# Nanobody design against FeS assembly protein IscX

Target, IscX: MSLKWVDVQEIAIQLAESHPEVNPLTVSFPKLRGLVMALPEFDDDPARSGEKVLEAIQTLWIEELD

Starting nanobody, numbered sequentially along the chain: EVQLVESGGGLVQAGGSLRLFCAASGFTFSDYIIAWLRQAPGKRREWVALILRSGRTLYADSVKDRFTISRDNAKNTVSLQMNSLKPEDTAIYFCARLLRGGRALWGQGTQVTVSS

Structure prediction before any mutation:
């Protein structure tokens, strides 16, 4: 299964699971992009990681903490 | 109608304290994750603190141990106690309710200015 930038909910779930030590409030967008691209199933164009997509992933990652 | 109104901002000297308040109408704060964000001139809006529905709190590294988010369910308010303020804390502060799907509803903001 391949994971694309638009799969923001699944990305957020996997980030929360694989990086429980990372504070999603403080994570920079360059770091967030790197973490997503390092996910084992991630396979999408790095250029499609726009600010809106990263904002959505960050907010959904925060929601996974609750 | 659902609204968030921030208050308590102002001018304060470095090392001082301020307490911000967020009042909600049209919904119950304890049903949502509530956050404080801030935006300094020329910078992207950043997360400061949040309180989970459970009551657990989380803070950005830059404000940890100086800021405290609290929720008063009886008054349906959320507050941000800001201690040991620094000039870099100068920003417009926004109270926000997280919505499903990675979106947020926030108010108009309240200005905090920390002079040296």
């Amino acid at each position: 299964m391949s994971l694309k930038w638009v799969d923001v909910q699944e990305i957020a779930i996997q980030l929360a699971e694989s990086h429980p030590e990372v504070n999603p409030l403080t994570v920079s967008f360059p770091k967030l992009r790197g973490l997503v691209m390092a996910l084992p199933e991630f396979d999408d164009d790095p250029a499609r990681s726009g600010e809106k997509v990263l904002e959505a992933i960050q907010t959904l990652w925060i929601e996974e903490l609750d | 109608e659902v609204q968030l109104v921030e208050s308590g901002g102002g001018l304060v000297q470095a090392g001082g304290s301020l307490r911000l308040f967020c009042a909600a109408s049209g919904f119950t704060f304890s049903d949502y994750i509530i956050a404080w964000l801030r935006q300094a001139p020329g910078k992207r809006r950043e997360w400061v603190a949040l309180i989970l529905r459970s009551g657990r709190t989380l803070y950005a590294d830059s404000v940890k141990d100086r800021f405290t988010i609290s929720r008063d369910n009886a008054k349906n308010t959320v507050s941000l106690q800001m201690n040991s303020l620094k000039p870099e804390d100068t920003a417009i502060y926004f109270c926000a309710r997280l919505l499903r799907g990675g979106r947020a509803l926030w108010g108009q903001g309240t200005q905090v200015t920390v002079s040296s």

All structures and binding effects described here were computed, and only experiments could confirm them.

## Mutant 1

The first mutant changed the nanobody's Phe29 to Val, Leu58 to Phe and Ala104 to Ser, and it scored below the starting design. Leu58, in CDR2, had rested against the target's Leu25, while the binder's Phe29 (CDR1) and Ala104 (CDR3) had no consistent contact. The mutant could not be placed reliably on the target, leaving the cause unclear. The starting design remained the current lead.

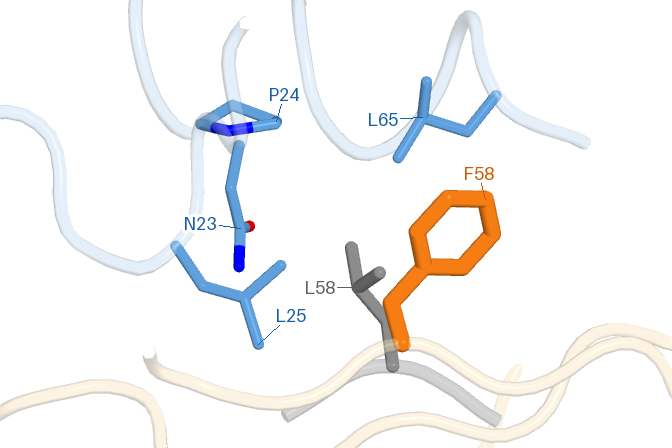
Leu58 to Phe near target Asn23, Pro24, Leu25 and Leu65, with the old side chain gray, the new one orange and target residues blue. Dashes in these pictures mark polar contacts in a single prediction; the text counts only contacts that most of the models share.

## Mutant 2

With Leu50 to Tyr and Gly102 to Lys, the modelled interface deteriorated. Leu50, in CDR2, had lain against the target's Leu25, and Gly102, in CDR3, had only brushed the helix carrying Ala56, Thr59, Leu60 and Glu63. Both swaps added bulk that may have been hard to accommodate, but no dependable pose emerged to show this. Neither was kept.

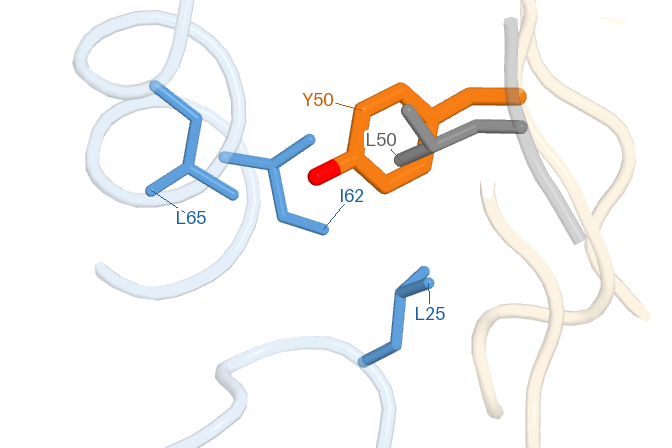
Leu50 to Tyr beside target Leu25, Ile62 and Leu65.

## Mutant 3

Ile33 to Lys, Leu52 to Thr and Leu58 to His together scored far above the current lead. In CDR1, Ile33 had leaned on the target's Asp66, whereas Lys33 hydrogen bonded to the backbone of Glu63 and Leu65. In CDR2, Thr52 preserved the contact with Asp66. His58 stayed against Leu25, reached Leu65 and hydrogen bonded to the Asp66 backbone.

Nearby, the binder's Leu50 shifted from Leu25 to Leu65, and its Arg56 met Asp66 as Arg53 lost its packing and backbone hydrogen bond there. The target's last helix ends in this acidic stretch, where exposed backbone carbonyls plausibly suit hydrogen bond donors better than hydrocarbon side chains. All three swaps were carried forward, with their individual shares unresolved.

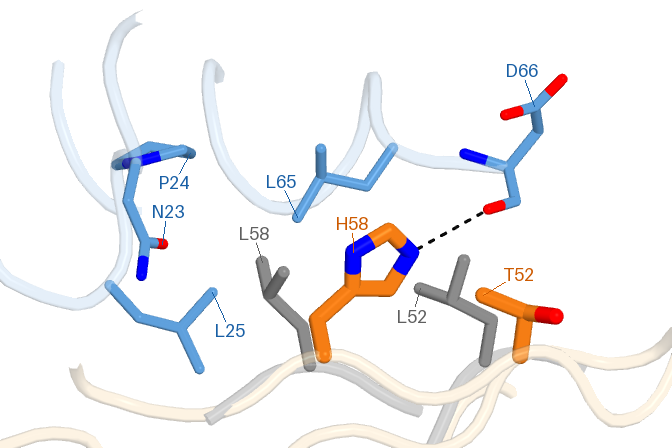
Leu58 to His and Leu52 to Thr with target Asn23, Pro24, Leu25, Leu65 and Asp66.

## Mutant 4

Swapping Arg100 to Gly in CDR3 improved the modelled interface. Both residues made only glancing contact with the target's Glu63, so the contacts did not explain the gain. Glycine allows backbone angles that other residues disfavor, which may have helped the loop settle. This mutant became the current lead.

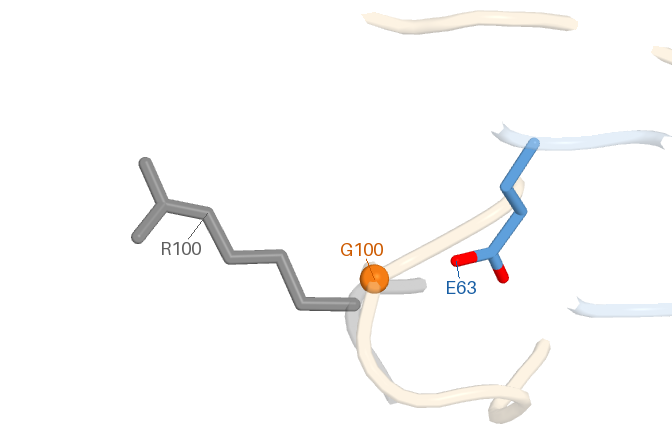
Arg100 to Gly near target Glu63.

## Mutant 5

Lys33 to Leu, combined with His58 to Leu, scored far below the current lead. Leu33 sat against the target's Glu63 and Asp66 but could not make lysine's hydrogen bonds. Leu58 touched Asn23 and Leu25, giving up Leu65 and the bond to the Asp66 backbone.

The binder's Leu50 regained Leu25 and its Arg53 regained Asp66, while Arg56 lost that contact. This resembled the starting arrangement and suggested that nonpolar contact was a poor substitute for the hydrogen bonds. Both swaps were discarded.

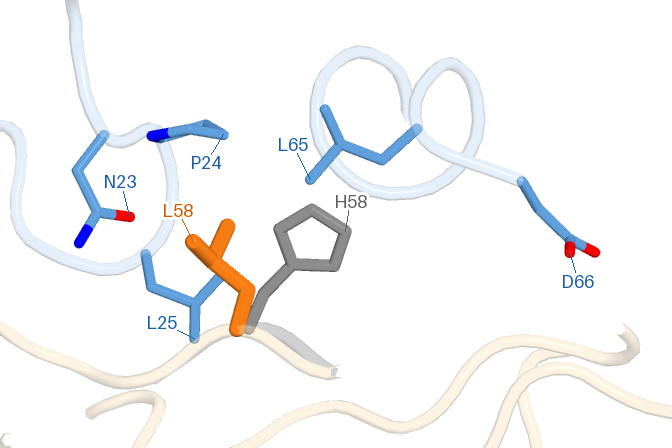
His58 to Leu among target Asn23, Pro24, Leu25, Leu65 and Asp66.

## Mutant 6

When His58 to Leu was made alone, the modelled interface deteriorated sharply. Leu58 again lay against the target's Asn23 and Leu25, without histidine's contact to Leu65 or its bond to the Asp66 backbone. The binder's Arg56 lost Asp66, and its framework Asp61 lost a hydrogen bond to Asn23.

A new hydrogen bond from Thr52 to Asp66 and renewed contact between Leu50 and Leu25 did not compensate. This isolated His58 as important, probably because its ring can both cover nonpolar surface and donate a hydrogen bond. His58 was retained.

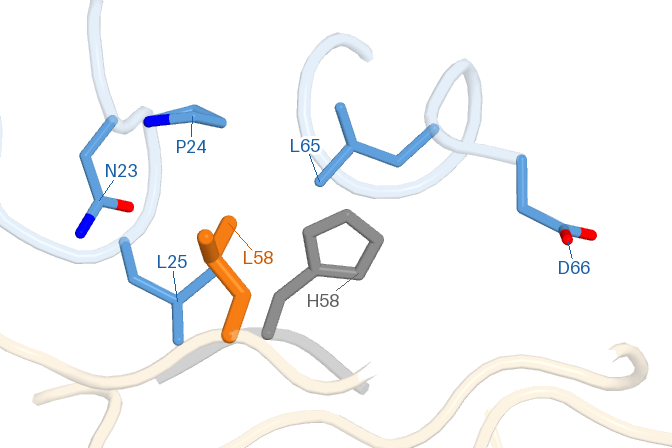
The single His58 to Leu swap, with target Asn23, Pro24, Leu25, Leu65 and Asp66.

## Mutant 7

Gly101 to Lys scored about level with the current lead. This CDR3 position hydrogen bonded to the target's Glu63 through its own backbone, both before and after the swap. The added side chain found no partner, which fitted the unchanged result. Gly101 stayed.

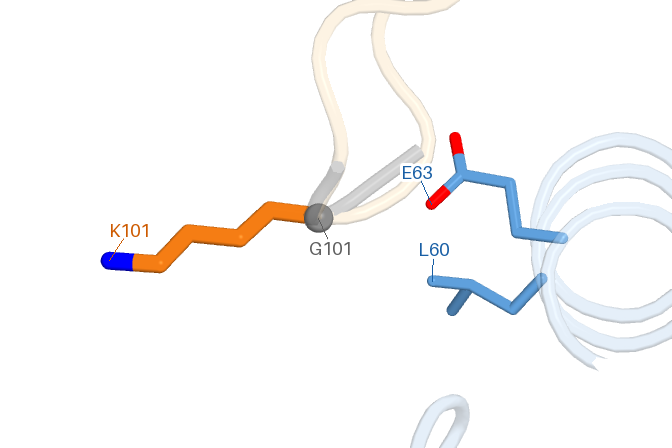
Gly101 to Lys near target Leu60 and Glu63.

## Mutant 8

Trimming Leu50 to Ala made the modelled interface deteriorate. Leu50 had nestled against the target's Ile62 and Leu65, whereas alanine only grazed Leu25. The binder's Lys33 gained contact with Glu63 and a hydrogen bond to the Ile62 backbone, but these apparently did not make up for uncovering a hydrophobic patch. Leucine was kept.

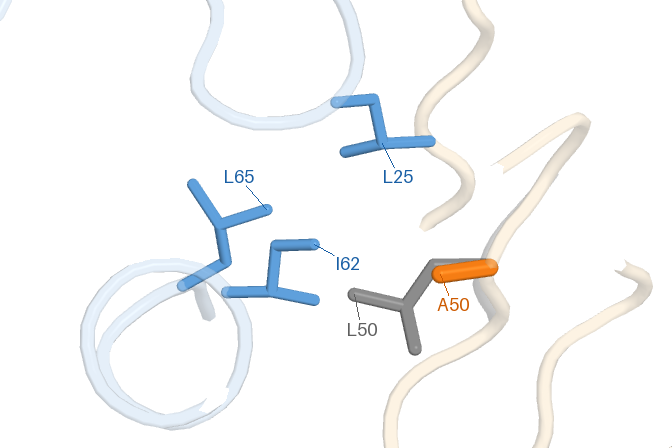
Leu50 to Ala with target Leu25, Ile62 and Leu65.

## Mutant 9

A mutant carrying Gly100 to Asp and Gly102 to Tyr scored below the current lead. Asp100 lost glycine's faint contact with the target's Glu63. Tyr102 lay along Ala56, Thr59 and Leu60 but no longer made the backbone hydrogen bond to Glu63 that Gly102 had by then. Either that loss or a negative charge near an acidic helix could have been responsible. Both glycines remained.

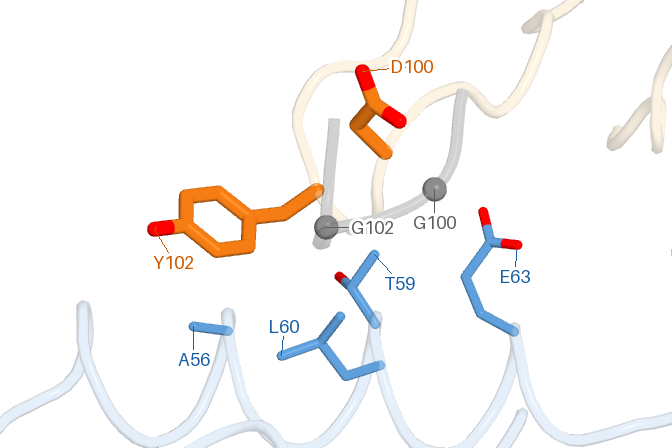
Gly102 to Tyr and Gly100 to Asp along target Ala56, Thr59, Leu60 and Glu63.

## Mutant 10

The modelled interface deteriorated with Leu98 to Ile and Gly102 to Ser, both in CDR3. Ile98 met the target's Glu63 as leucine had, and Ser102 kept the backbone hydrogen bond to Glu63 while adding contact with Thr59 and Leu60. However, the binder's Leu50 came away from Ile62. A small shift in fit may have cost more than serine added, and the pair was dropped.

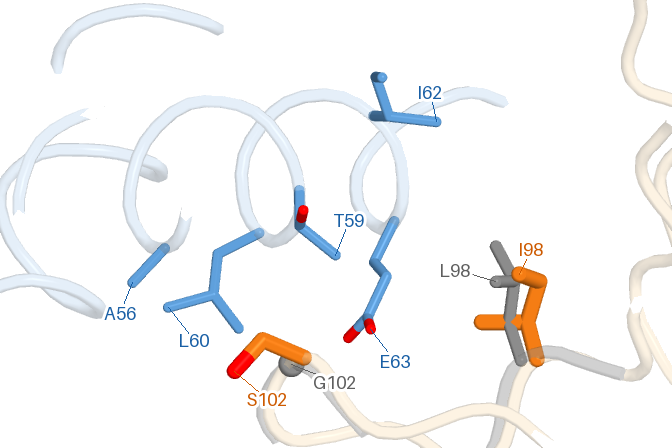
Gly102 to Ser and Leu98 to Ile with target Ala56, Thr59, Leu60, Ile62 and Glu63.

## Mutant 11

Gly100 to Leu, on its own, scored below the current lead. Leucine only skimmed the target's Glu63, as glycine had, and the binder's Lys33 gained contact with that residue, so no lost interaction accounted for the result. Glycine had now outscored both arginine and leucine here, pointing to loop shape more than charge. It stayed in place.

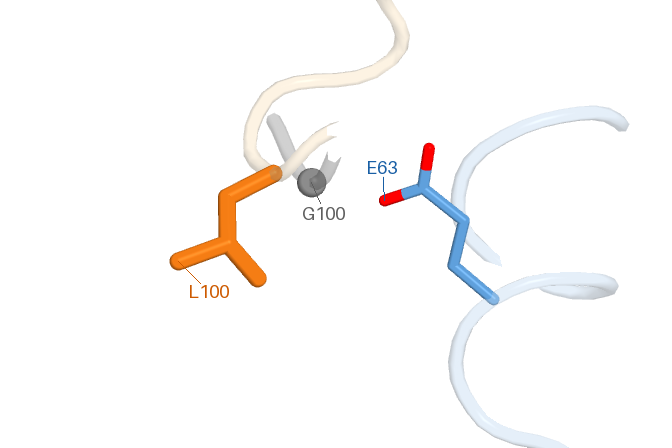
Gly100 to Leu near target Glu63.

## Mutant 12

Combining Lys33 to Ala, Gly100 to Arg and Gly102 to Ala scored far below the current lead. The model gave no trustworthy placement, so new contacts could not be read. Alanine could not supply Lys33's hydrogen bonds to the target's Glu63 and Leu65 backbone. CDR3 also lost two glycines, including Gly102, which had bonded to Glu63. The drop could not be assigned to one swap, and none was kept.

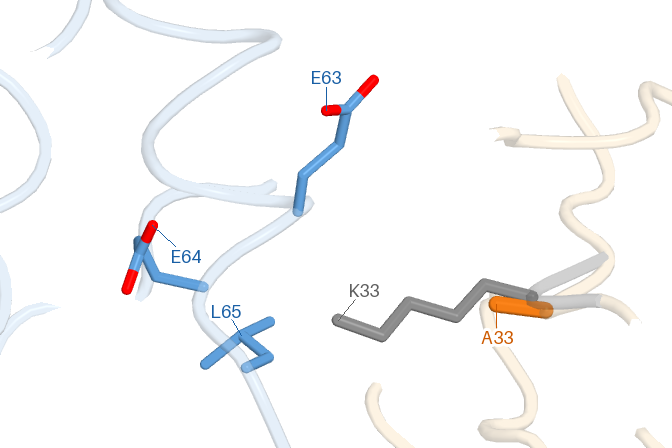
Lys33 to Ala near target Glu63, Glu64 and Leu65, with the mutant laid onto the earlier design's pose.

## Mutant 13

Thr52 to Ile, paired with Gly102 to Ser, caused the modelled interface to deteriorate. Ile52 still touched the target's Asp66, but offered only hydrocarbon to a charged residue. Ser102 had no lasting contact this time and lost the backbone bond to Glu63, although the binder's Lys33 gained contact there. Either swap could have hurt, and the current lead stood.

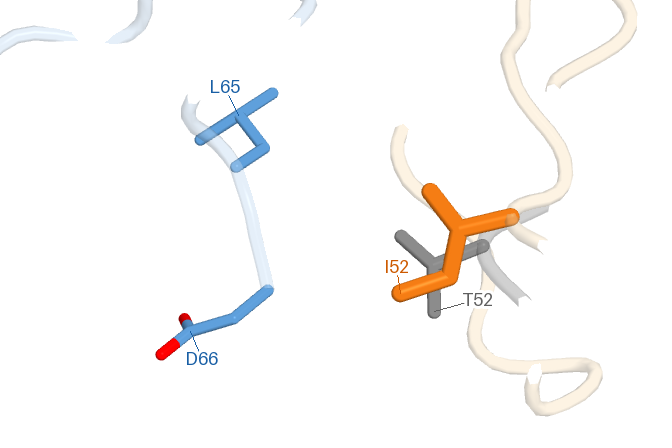
Thr52 to Ile beside target Leu65 and Asp66.

## Mutant 14

Tyr59 to His, Gly100 to Ser and Gly101 to Arg jointly scored below the current lead. In CDR2, His59 kept tyrosine's backbone hydrogen bond to the target's Asn23. Arg101 likewise kept its backbone bond to Glu63, which Ser100 only brushed. The unchanged contacts offered no explanation, though losing Gly100 was a plausible cause given the single swaps there. The mutant was set aside.

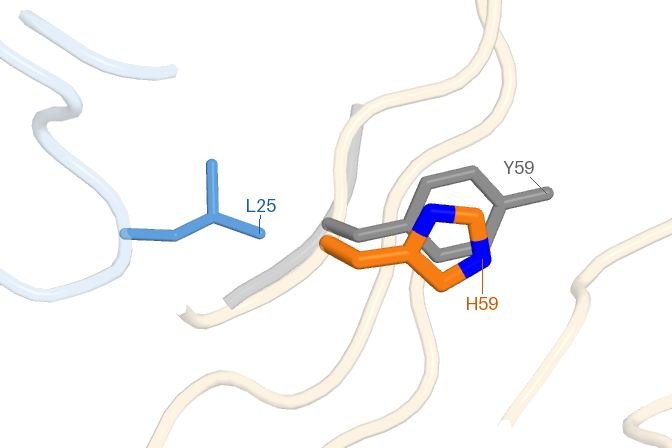
Tyr59 to His near target Leu25.

## Mutant 15

With the binder's Phe29 to Val and Ala104 to Leu, the modelled interface improved. Position 29 had no regular target contact with either side chain, and Leu104 just reached the target's Thr59, where alanine had made no steady contact. So light a touch explained little, and an indirect effect on CDR1 or CDR3 shape was also possible. Both swaps entered the current lead, without either being singled out.

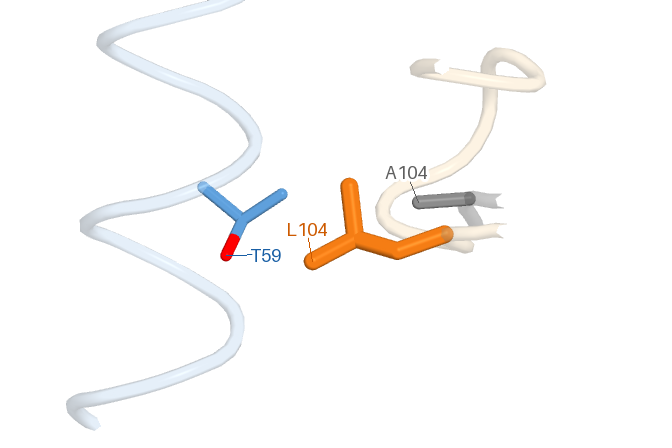
Ala104 to Leu near target Thr59.

## Mutant 16

Lys33 to His, Thr52 to Val and Leu104 to Phe scored far below the current lead. His33 preserved the hydrogen bonds to the target's Glu63 and Leu65 backbone and also pressed against Glu63. Val52 touched Leu65 as well as Asp66, and Phe104 made fuller contact with Thr59.

These added contacts did not account for the fall. Histidine is mostly neutral, so losing lysine's positive charge beside an acidic stretch may have mattered, as may losing threonine's hydroxyl. All three swaps were dropped.

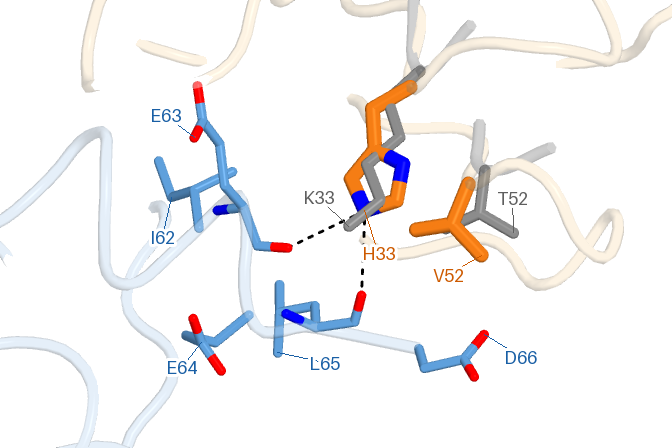
Lys33 to His and Thr52 to Val with target Ile62, Glu63, Glu64, Leu65 and Asp66.

## Mutant 17

The modelled interface deteriorated greatly with the single swap Lys33 to Trp. Lysine had reached the target's Glu63 and Leu65 backbone, while the tryptophan mutant had no well-defined position on the target. A bulky, uncharged ring was probably a poor replacement for a slender, positively charged donor at the helix end. Lys33 was retained.

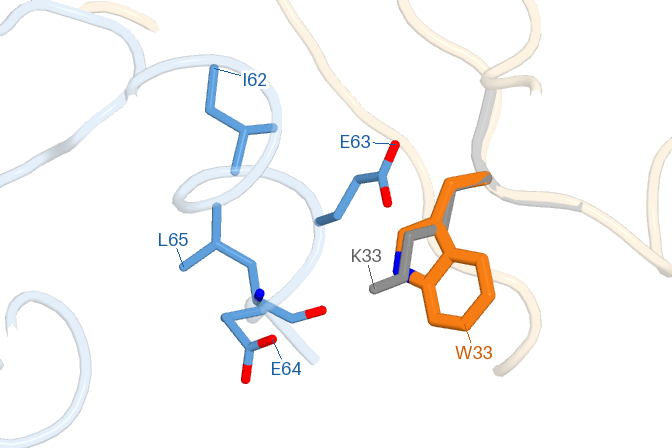
Lys33 to Trp near target Ile62, Glu63, Glu64 and Leu65, with the mutant laid onto the earlier design's pose.

## Mutant 18

Ser54 to Ala, Leu98 to His and Gly100 to Arg scored below the current lead. Position 54, in CDR2, lost its faint contact with the target's Asp66, and position 100 lost its own with Glu63. His98 still lay against Glu63, and the binder's Lys33 and Leu104 gained packing with Glu63 and Thr59, respectively. However, Gly101 and Gly102 both lost their backbone bonds to Glu63, suggesting that CDR3 had shifted. No swap was kept.

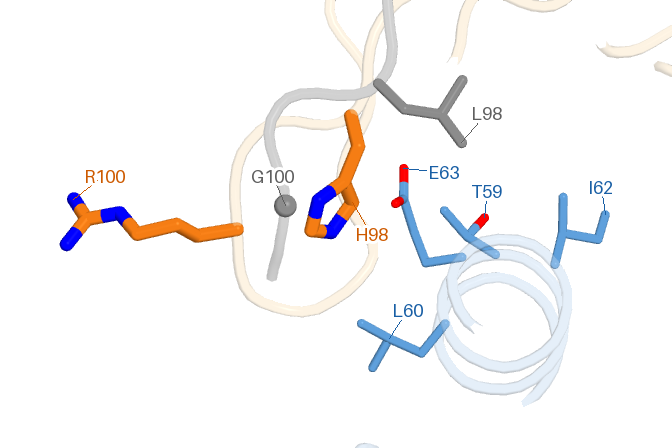
Leu98 to His and Gly100 to Arg with target Thr59, Leu60, Ile62 and Glu63.

## Mutant 19

After Leu50 to Ile and Leu98 to Lys, the modelled interface deteriorated. Ile50 still covered the target's Ile62 and Leu65, and Lys98 touched Glu63 without forming a salt bridge. The binder's Lys33 gained a bond to the Ile62 backbone, but His58 lost Leu25, and Gly101 and Gly102 lost their bonds to Glu63. The swaps seemed to disturb their neighbors, and neither was adopted.

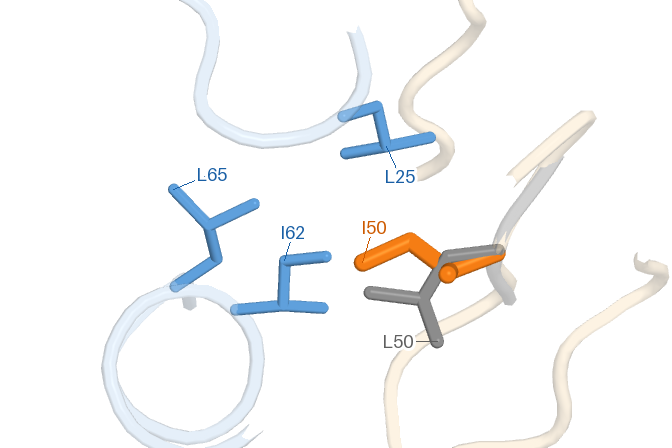
Leu50 to Ile with target Leu25, Ile62 and Leu65.

## The best design

Mutant 15 was the best overall, scoring far above the starting design with a confidently predicted interface. It carried Phe29 to Val, Ile33 to Lys, Leu52 to Thr, Leu58 to His, Arg100 to Gly and Ala104 to Leu.

Final sequence: EVQLVESGGGLVQAGGSLRLFCAASGFTVSDYKIAWLRQAPGKRREWVALITRSGRTHYADSVKDRFTISRDNAKNTVSLQMNSLKPEDTAIYFCARLLGGGRLLWGQGTQVTVSS

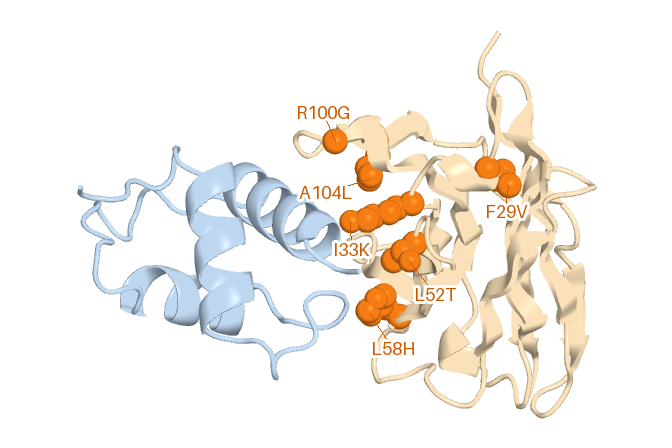
The whole final complex, with the target pale blue, the binder pale orange and side chains that differ from the start as orange spheres.

## What the predictions favored for IscX

The predictions favored hydrogen bond donors aimed at the target's backbone from Glu63 to Asp66. On the binder, that meant a slender, positive Lys33 and a His58 that could also cover the target's Leu25 and Leu65. Thr52 and Arg56 flanked Asp66, and the binder's Leu50 supplied a medium-sized hydrophobic side chain against Ile62 and Leu65.

In CDR3, the preferred arrangement placed Leu98 against the target's Glu63, kept glycine at 100 and left the backbone of 101 and 102 free to bond to Glu63. Position 101 tolerated lysine.

Other binder contacts were present but never tested alone. Framework Trp47 lay against the target's Leu25, Thr59 and Ile62, while Arg44 met the target's Phe29 and formed a salt bridge with Glu51. The binder's Tyr59 and Asp61 held the loop carrying Asn23 and Thr26.

Single swaps argued against tryptophan at binder position 33, alanine at 50, leucine at 58 and arginine or leucine at 100. Every mutant that replaced Lys33 or Gly102 scored lower, though usually with other swaps present. Overall, the predictions favored preserving the polar contacts at the target's helix end over adding bulk for extra packing.